Researcher: The target is an ANR family transcriptional regulator from Enterobacteriaceae: MKRFHCSEKLNNPETEKFCQDIAEQYRTAPDSAVAWFKQALRSKPLTYWECVVIRERVSDLIKINQATAEGQNEPI

The starting nanobody, numbered sequentially along its chain, is: QVQLQESGGGLVQAGGSLRLSCTTSGRTSSIEEMSWFRQAPGEEREFVGAIFWSEGITYYADSVKGRFTISRDNAKNTFYLQMNSLKTEDTAVYYCAAATNLFSTPRPGDIDYWGQGTQVTVSS

Predicted complex (target, then binder):
């Protein structure tokens, strides 16, 4: 089973933690998670490609988190 | 339904400056990010820089960092590309672009709306 990590694409464990934290925030407060992502760019400007990789990883984690929550009661 | 219109392109000498404008209209409250791209003949479209619309946070391609600046005028639904220290390799058609989703699009970073482009020509 393949899982993508930002650290694997960027070789940066700090970036993976950032993606995981945003995706976890997104579970309960999507607007706050988006604002947090944008605010972090003020302190650590990224290239366009780094931004794409981070967005893709966060999107994947959000989908994983939703699938986990939906299957929590009775996995098939 | 967002409409984008660029203006301000033209001919400029190397070392000179030029300011592009992009006026937005329609359902602009859905915009998350505005960007500039450019395309020289026979090349793929190249990212230039972007601004997160509400927050005003900018980021740039390495090739233009320190020379180009993005800003906005929230009252006029307009954002700008200030191009300084222009080089002949900056010659291209410049496009403004808008994205309405950051994380839940089919492909993160996909552009939902494009302008028609404005020509910038930098002569030596």
């Amino acid at each position: 089973m393949k899982r993508f990590h930002c650290s694997e694409k960027l070789n940066n464990p700090e970036t993976e933690k950032f993606c995981q934290d945003i995706a976890e925030q997104y579970r309960t407060a999507p607007d706050s998670a988006v604002a947090w992502f944008k605010q972090a760019l003020r302190s650590k400007p990224l290239t366009y490609w780094e931004c794409v990789v981070i967005r893709e990883r966060v999107s994947d984690l959000i989908k994983i988190n939703q699938a986990t929550a939906e299957g929590q009661n009775e996995p098939i | 339904q967002v409409q984008l219109q660029e203006s301000g392109g033209g001919l400029v000498q190397a070392g000179g400056s030029l300011r592009l404008s992009c006026t937005t209209s329609g359902r602009t409250s859905s915009i998350e990010e505005m960007s500039w791209f450019r395309q020289a003949p026979g090349e793929e479209r190249e990212f230039v820089g972007a601004i997160f619309w509400s927050e005003g946070i900018t980021y740039y391609a390495d090739s233009v960092k320190g020379r180009f600046t993005i800003s906005r005028d929230n009252a006029k639904n307009t954002f700008y590309l200030q191009m300084n220290s222009l080089k002949t390799e900056d010659t291209a058609v410049y496009y403004c672009a808008a994205a309405t989703n950051l994380f839940s699009t089919p492909r993160p970073g996909d552009i939902d709306y494009w302008g028609q482009g404005t020509q910038v020509t930098v002569s030596s």

Modeller: Every structure and outcome here is a computed prediction, not an experimental result.

Researcher: What happens to binding when the binder carries p.Glu32Arg in CDR1 and p.Phe52Arg in CDR2?

Modeller: Binding probably deteriorates, so the starting design remains the template, the best design so far. The pair adds considerable positive charge, but neither design has a reliable placement on the target, so contacts cannot explain the result.

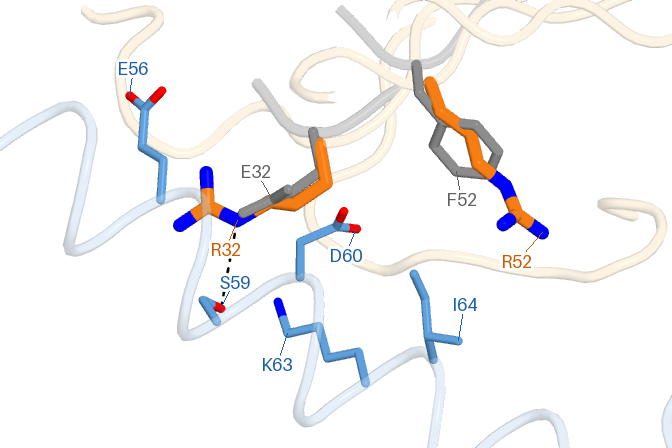
Mutations p.Glu32Arg and p.Phe52Arg near target Glu56, Ser59 and Asp60, with the old binder overlaid on the new pose, old side chains gray, new ones orange and target residues blue. These views use one predicted model apiece and draw its polar contacts as dashes; the description keeps to bonds found in a majority of the models.

Researcher: How would you categorise p.Glu55Gln in CDR2 with p.Phe103Glu in CDR3: affinity-enhancing, affinity-reducing or affinity-neutral?

Modeller: Affinity-reducing, by prediction, and the template stays. One mutation removes a charge and the other replaces an aromatic ring with an acid. With both poses uncertain, I cannot say which matters.

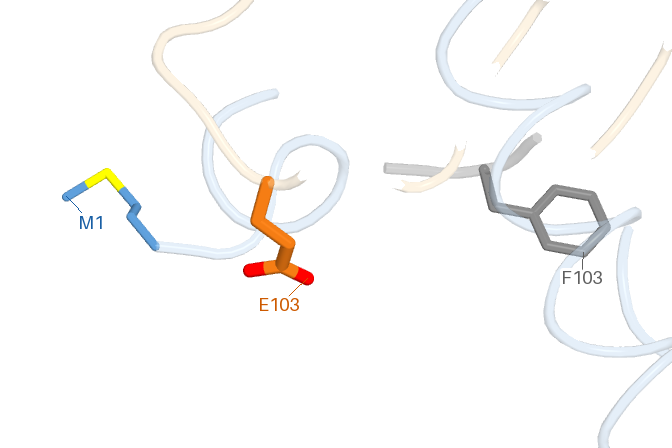
Mutation p.Phe103Glu and target Met1, with the old binder overlaid on the new pose.

Researcher: Would you keep or drop the CDR3 variant with p.Asn101Gln, p.Leu102Val and p.Thr105Ser?

Modeller: Keep it; predicted binding improves, and it becomes the template. A credible pose now appears. Binder Val102 rests against the hydrophobic target residues Val34 and Phe37, and its backbone hydrogen-bonds to target Arg55. Binder Ser105 hydrogen-bonds to target Glu56, while binder Gln101 only grazes that arginine. No single mutation can take the credit.

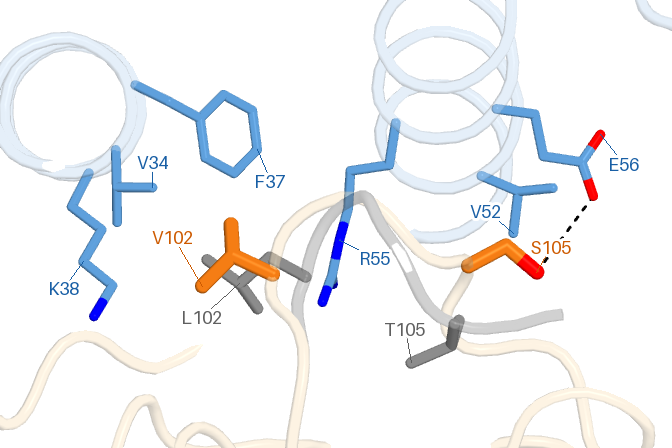
Mutations p.Leu102Val and p.Thr105Ser with target Val34, Phe37, Arg55 and Glu56.

Researcher: Does p.Met34Leu in CDR1 with p.Tyr59Phe in CDR2 reduce the binder's hold on the target?

Modeller: No, the modelled hold becomes firmer, and both carry forward. Binder position 34 makes no lasting contact either way. Binder Phe59 retains the tyrosine's packing against target Tyr48 and Cys51 and adds Thr47, but without the hydroxyl it loses a hydrogen bond to target Arg55.

The pose also shifts. Binder Glu55 gains a backbone hydrogen bond to target Arg42, and binder Phe103 and Pro108 meet target Arg55. Binder Phe103 leaves target Ala33, and binder Ser105 leaves target Glu56. The gain may reflect this whole rearrangement.

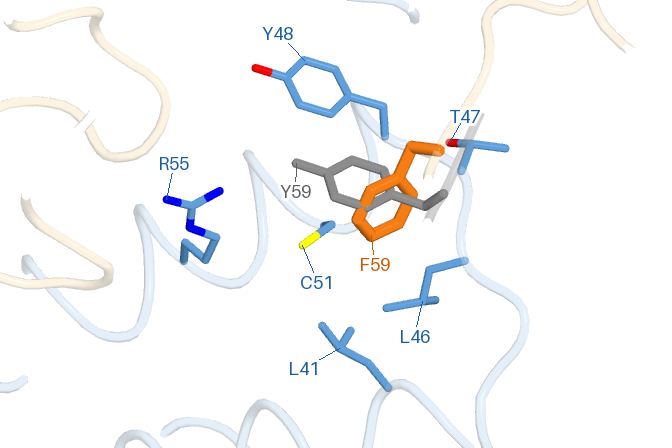
Mutation p.Tyr59Phe with target Thr47, Tyr48, Cys51 and Arg55.

Researcher: Does binding get worse or better with p.Phe103Ala?

Modeller: Far worse, most likely. In the template, this ring lies among target Ile22, Tyr26, Val34, Phe37, Arg55, Val58 and Ile62, with a backbone hydrogen bond to target Ser59. Alanine's methyl group cannot fill that largely hydrophobic pocket, and the variant has no dependable pose. I infer that Phe103 anchors the binder.

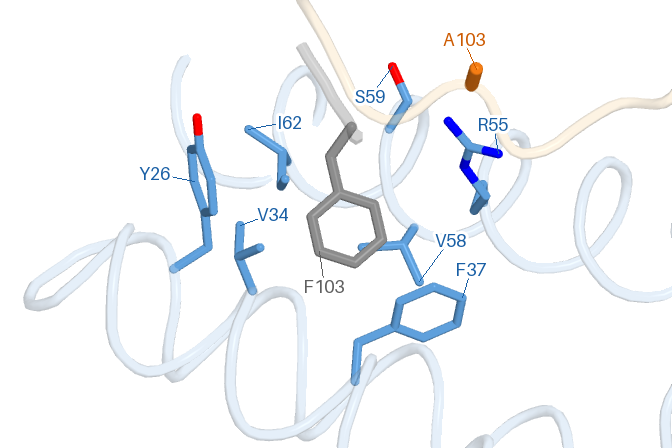
Mutation p.Phe103Ala overlaid on the earlier pose, among target Tyr26, Val34, Phe37, Val58 and Ile62.

Researcher: What happens to binding with p.Ile57Glu in CDR2 and p.Arg107Lys in CDR3?

Modeller: It probably deteriorates sharply, and the placement becomes uncertain. Binder Ile57 normally lies against target Leu41 and Arg42. Binder Arg107 forms a salt bridge with target Glu56, though it also sits near the like charge of target Arg3. Lysine preserves the charge, so an acid beside the target's leucine is the likelier culprit, but this pair cannot establish that.

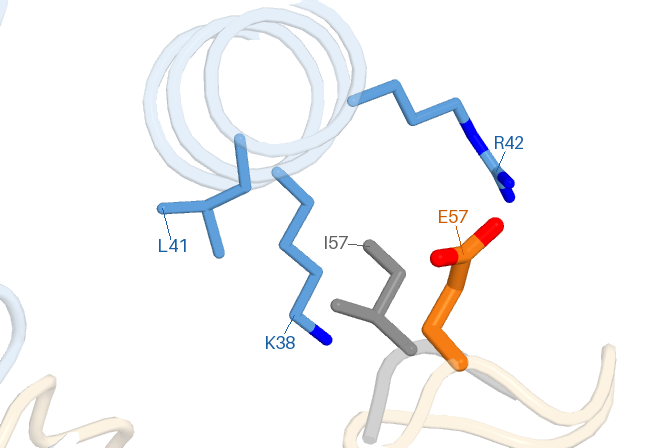
Mutation p.Ile57Glu overlaid on the earlier pose, beside target Lys38, Leu41 and Arg42.

Researcher: Categorise p.Glu55Tyr with the CDR3 mutation p.Pro108His: enhancing, reducing or neutral?

Modeller: Predicted to be affinity-reducing. Binder Tyr55 touches target Lys38 and Gln39 but cannot form glutamate's salt bridge with that lysine. Binder Pro108 lies against target Arg55, Glu56 and Ser59, whereas histidine finds no stable partner. Those losses seem to outweigh any relief from binder Arg107 no longer sitting near target Arg3.

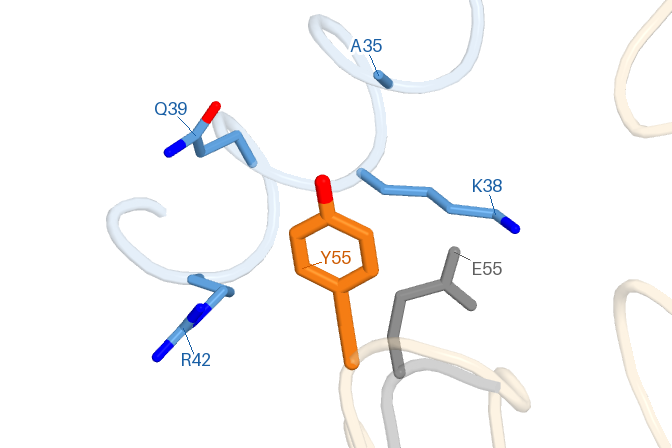
Mutation p.Glu55Tyr with target Lys38, Gln39 and Arg42.

Researcher: Would you keep the p.Phe52Trp variant or drop it?

Modeller: Drop it; predicted binding suffers badly. Binder Phe52 fits against target Lys38, Leu41 and Arg55, and with tryptophan no convincing pose emerges. Both side chains are aromatic, so the site may depend on the size and shape of the phenyl ring.

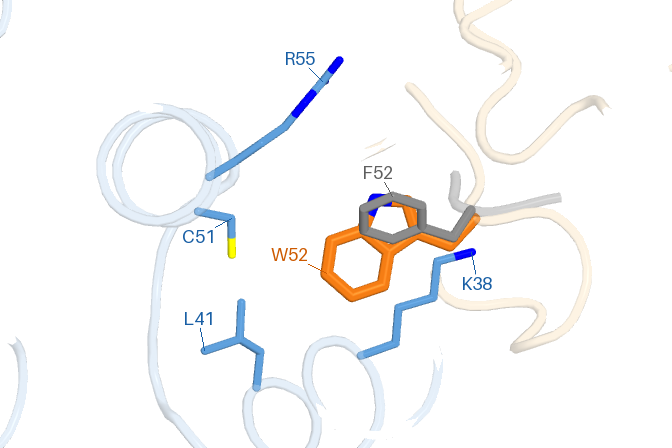
Mutation p.Phe52Trp with target Lys38, Leu41, Cys51 and Arg55.

Researcher: Does p.Ile57Pro reduce the hold on the target?

Modeller: Yes, the expected hold is greatly reduced, so isoleucine stays. Proline still touches target Leu41 but no longer Arg42. Binder Phe52 loses target Arg55, and binder Glu55 loses its packing and salt bridge with target Lys38. A new hydrogen bond from binder Ser54 to that lysine apparently cannot compensate. Proline's constrained backbone may distort CDR2.

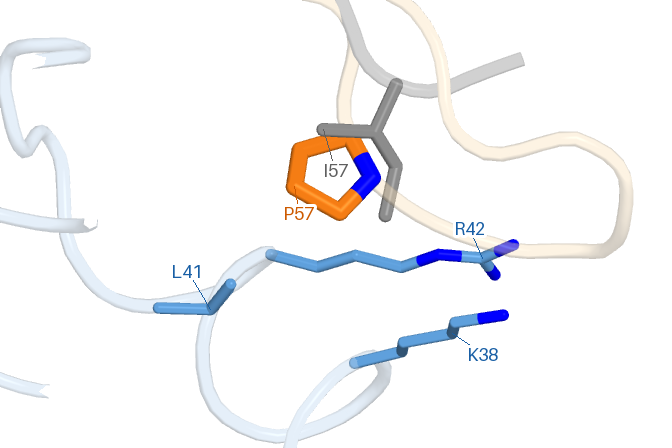
Mutation p.Ile57Pro with target Lys38, Leu41 and Arg42.

Researcher: Is binding worse or better with p.Ala99Leu in CDR3?

Modeller: Better, most likely, and this is the new template. Alanine has no persistent contact and leucine merely brushes target Arg55, so the benefit may be indirect. Binder Glu33 gains packing and a hydrogen bond with target Tyr48, and binder Phe103 regains target Ala33. In exchange, binder Phe103 and Pro108 leave target Arg55, and the proline also leaves target Glu56.

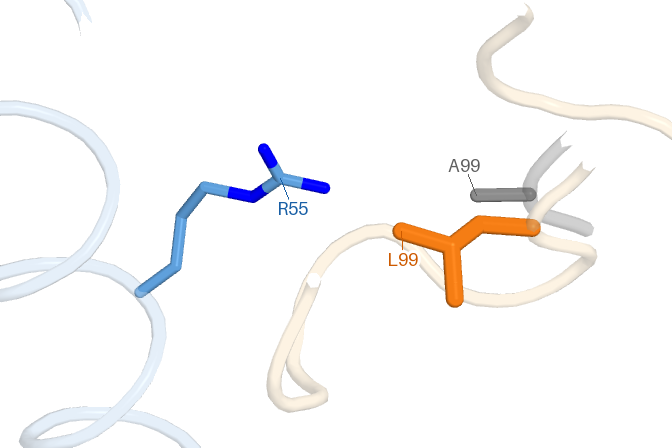
Mutation p.Ala99Leu with target Arg55.

Researcher: What happens to binding when CDR3 carries p.Ile111Phe?

Modeller: Binding probably deteriorates. Neither side chain consistently reaches the target, yet binder Glu33 and Ala50 both lose contact with target Tyr48, including the glutamate's hydrogen bond. The bulkier ring may disturb the binder's own packing and, through it, the interface.

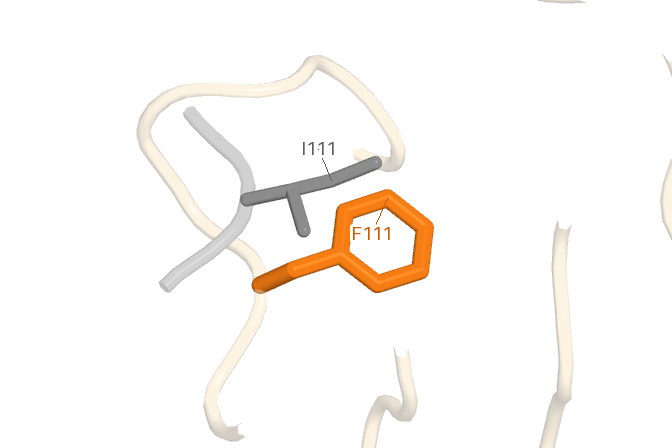
Mutation p.Ile111Phe, with no target residue close enough to be drawn.

Researcher: Is p.Pro106Ile, also in CDR3, affinity-enhancing, affinity-reducing or affinity-neutral?

Modeller: About affinity-neutral in the predictions, so the template keeps proline. Isoleucine preserves the contacts with target Tyr48, Val52 and Arg55, adding Cys51 and a backbone hydrogen bond to Tyr48. However, binder Glu33 and Ala50 lose that same tyrosine, and the gains and losses plausibly cancel.

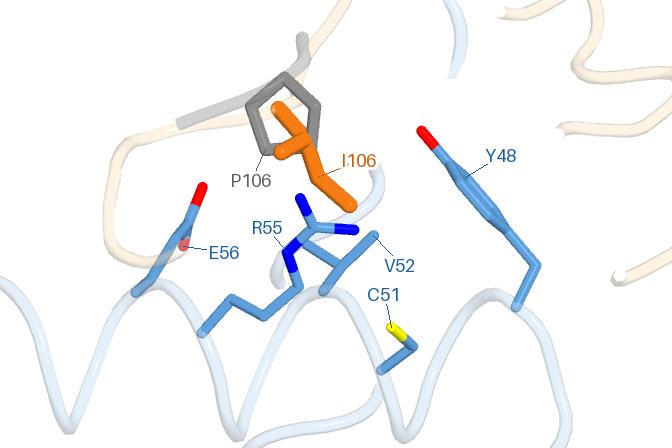
Mutation p.Pro106Ile with target Tyr48, Cys51, Val52 and Arg55.

Researcher: Would you keep or drop p.Val102Ala with p.Phe103Tyr?

Modeller: Drop it; computed binding suffers severely, with no trustworthy pose. Alanine shortens the side chain that covers target Val34 and Phe37, while tyrosine brings a hydroxyl to the hydrophobic pocket occupied by binder Phe103. Either lost packing or a buried polar group could be responsible.

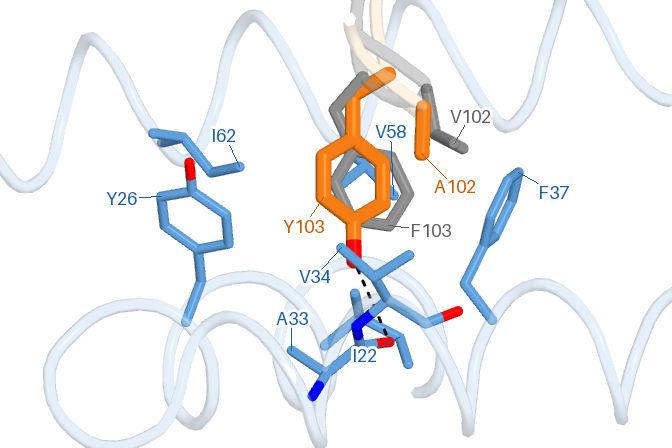
Mutations p.Val102Ala and p.Phe103Tyr with target Ile22, Tyr26, Val34 and Phe37.

Researcher: Does p.Glu33Phe in CDR1 with p.Ser104Ala in CDR3 reduce the hold?

Modeller: No, the predicted hold becomes firmer, and both join the template. Binder position 33 gives up its hydrogen bond and packing with target Tyr48 and its salt bridge with target Arg55, laying a ring against that arginine instead. Binder position 104 only skims the target before and after. Binder Phe52 trades target Lys38 for Cys51, while binder Ala50 and Glu55 lose packing with target Tyr48 and Arg42, respectively. Aromatic rings often sit well against arginine, which may help, but the contacts do not fully explain the gain or separate the mutations.

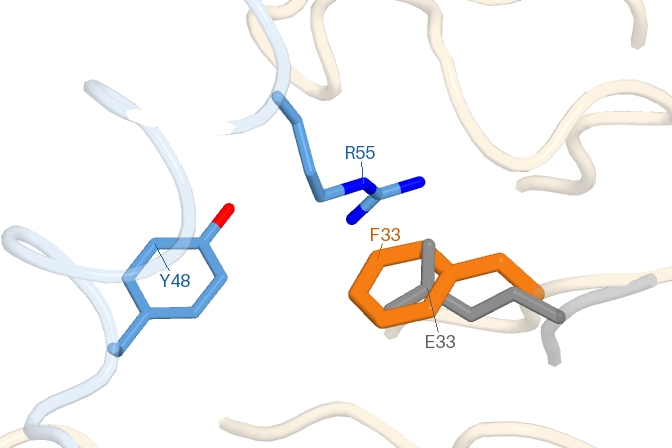
Mutation p.Glu33Phe with target Tyr48 and Arg55.

Researcher: Does binding get worse or better with p.Glu32Asp, p.Phe33Gln and p.Leu99Trp?

Modeller: Much worse, most likely, and the pose is unresolved. Aspartate may be too short to maintain binder Glu32's salt bridge with target Lys38. Glutamine removes the ring against target Arg55, and tryptophan adds bulk where leucine just reaches that arginine. Any of these could contribute.

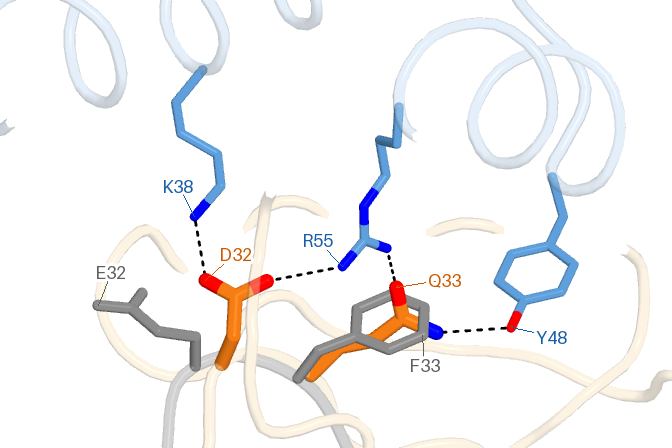
Mutations p.Glu32Asp and p.Phe33Gln with target Lys38, Tyr48 and Arg55.

Researcher: What happens to binding with p.Phe52His, p.Leu99Tyr and p.Ser105Lys?

Modeller: It probably deteriorates greatly, leaving no reliable placement. Histidine is more polar than the phenylalanine facing target Leu41, Cys51 and Arg55, and tyrosine enlarges a side chain near that arginine. Lysine replaces the small serine, which in this template again hydrogen-bonds to target Glu56. Despite its complementary charge, lysine may not fit, although the effects are inseparable.

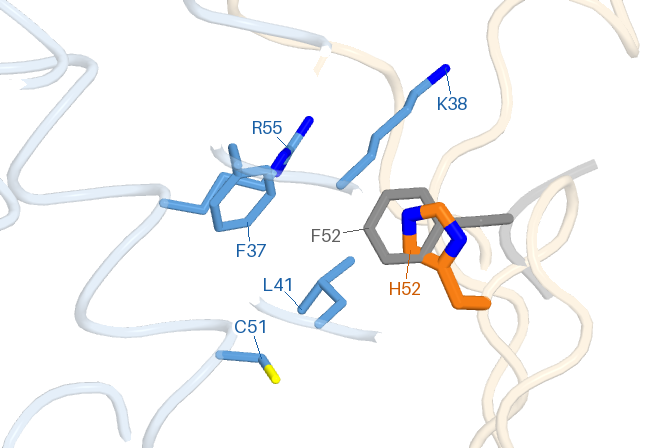
Mutation p.Phe52His with target Leu41, Cys51 and Arg55.

Researcher: Categorise p.Phe33Lys with p.Ser105Tyr: enhancing, reducing or neutral?

Modeller: Strongly affinity-reducing, as modelled, with no settled pose. Lysine would put a positive charge where the ring meets target Arg55, and tyrosine would put a large ring where serine bonds to target Glu56. Repulsion and crowding are both plausible.

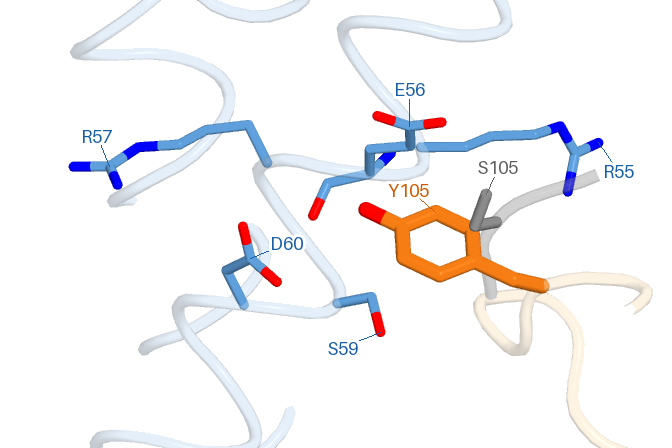
Mutation p.Ser105Tyr with target Arg55, Glu56 and Ser59.

Researcher: Would you keep the p.Phe103Trp variant or drop it?

Modeller: Drop it; predicted binding suffers heavily, and the pose becomes unreliable. The target pocket around binder Phe103, including Ile22, Tyr26, Ala33 and Phe37, may be too tight for tryptophan. Since alanine also fares badly, a close fit seems to matter more than hydrophobic bulk alone.

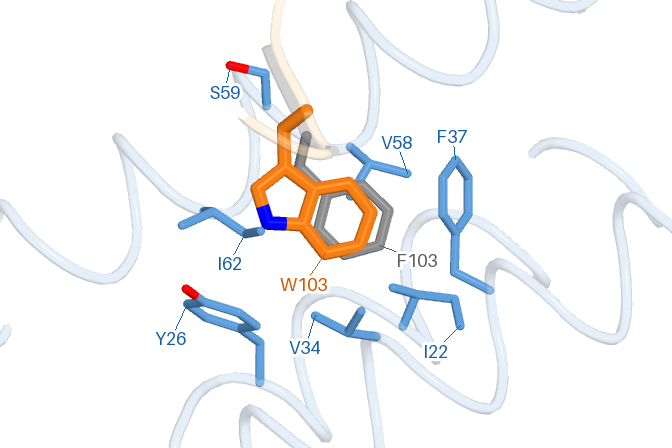
Mutation p.Phe103Trp with target Ile22, Tyr26, Phe37, Val58 and Ile62.

Researcher: Which design is best overall?

Modeller: The template carrying p.Glu33Phe, p.Met34Leu, p.Tyr59Phe, p.Ala99Leu, p.Asn101Gln, p.Leu102Val, p.Ser104Ala and p.Thr105Ser. It has a confidently modelled interface and is predicted to bind far better than the start. Its sequence is: QVQLQESGGGLVQAGGSLRLSCTTSGRTSSIEFLSWFRQAPGEEREFVGAIFWSEGITFYADSVKGRFTISRDNAKNTFYLQMNSLKTEDTAVYYCAALTQVFASPRPGDIDYWGQGTQVTVSS

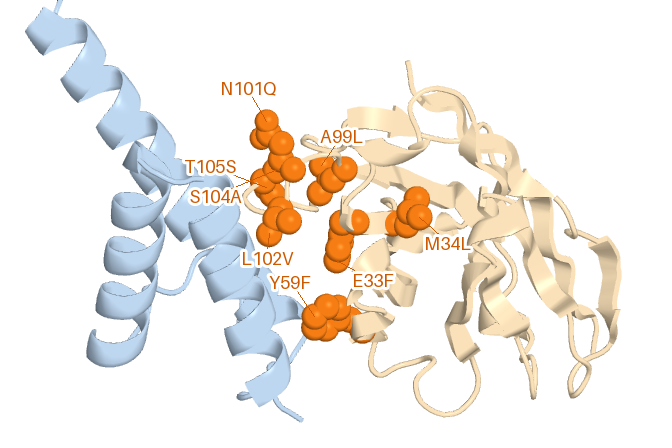
The whole final complex, with the target pale blue, the binder pale orange and side chains that differ from the start as orange spheres.

Researcher: What does this target want from a binder?

Modeller: The predictions favor closely fitting hydrophobic side chains against its helices. Binder Phe103 fills the pocket formed by target Ile22, Tyr26, Ala33, Val34, Phe37, Val58 and Ile62, with binder Val102 alongside and backbone hydrogen bonds to target Arg55 and Ser59. Phenyl rings at binder positions 33 and 52 meet target Arg55, and binder Ile57 covers target Leu41. Binder Phe59 and framework Phe47 lie against target Tyr48.

Around that core, they favor complementary polar groups: binder Glu32 and Glu55 for target Lys38, and the small binder Ser105 and positive Arg107 for target Glu56, though none of these is varied alone. Leucine is preferred to alanine at binder position 99, and position 106 accepts proline or isoleucine.

In the binder, they disfavor shrinking or enlarging Phe103, tryptophan at 52, proline at 57 and phenylalanine at 111. Adding polarity at the hydrophobic contacts or bulk at 105 also looks risky, though that evidence comes only from combined mutations.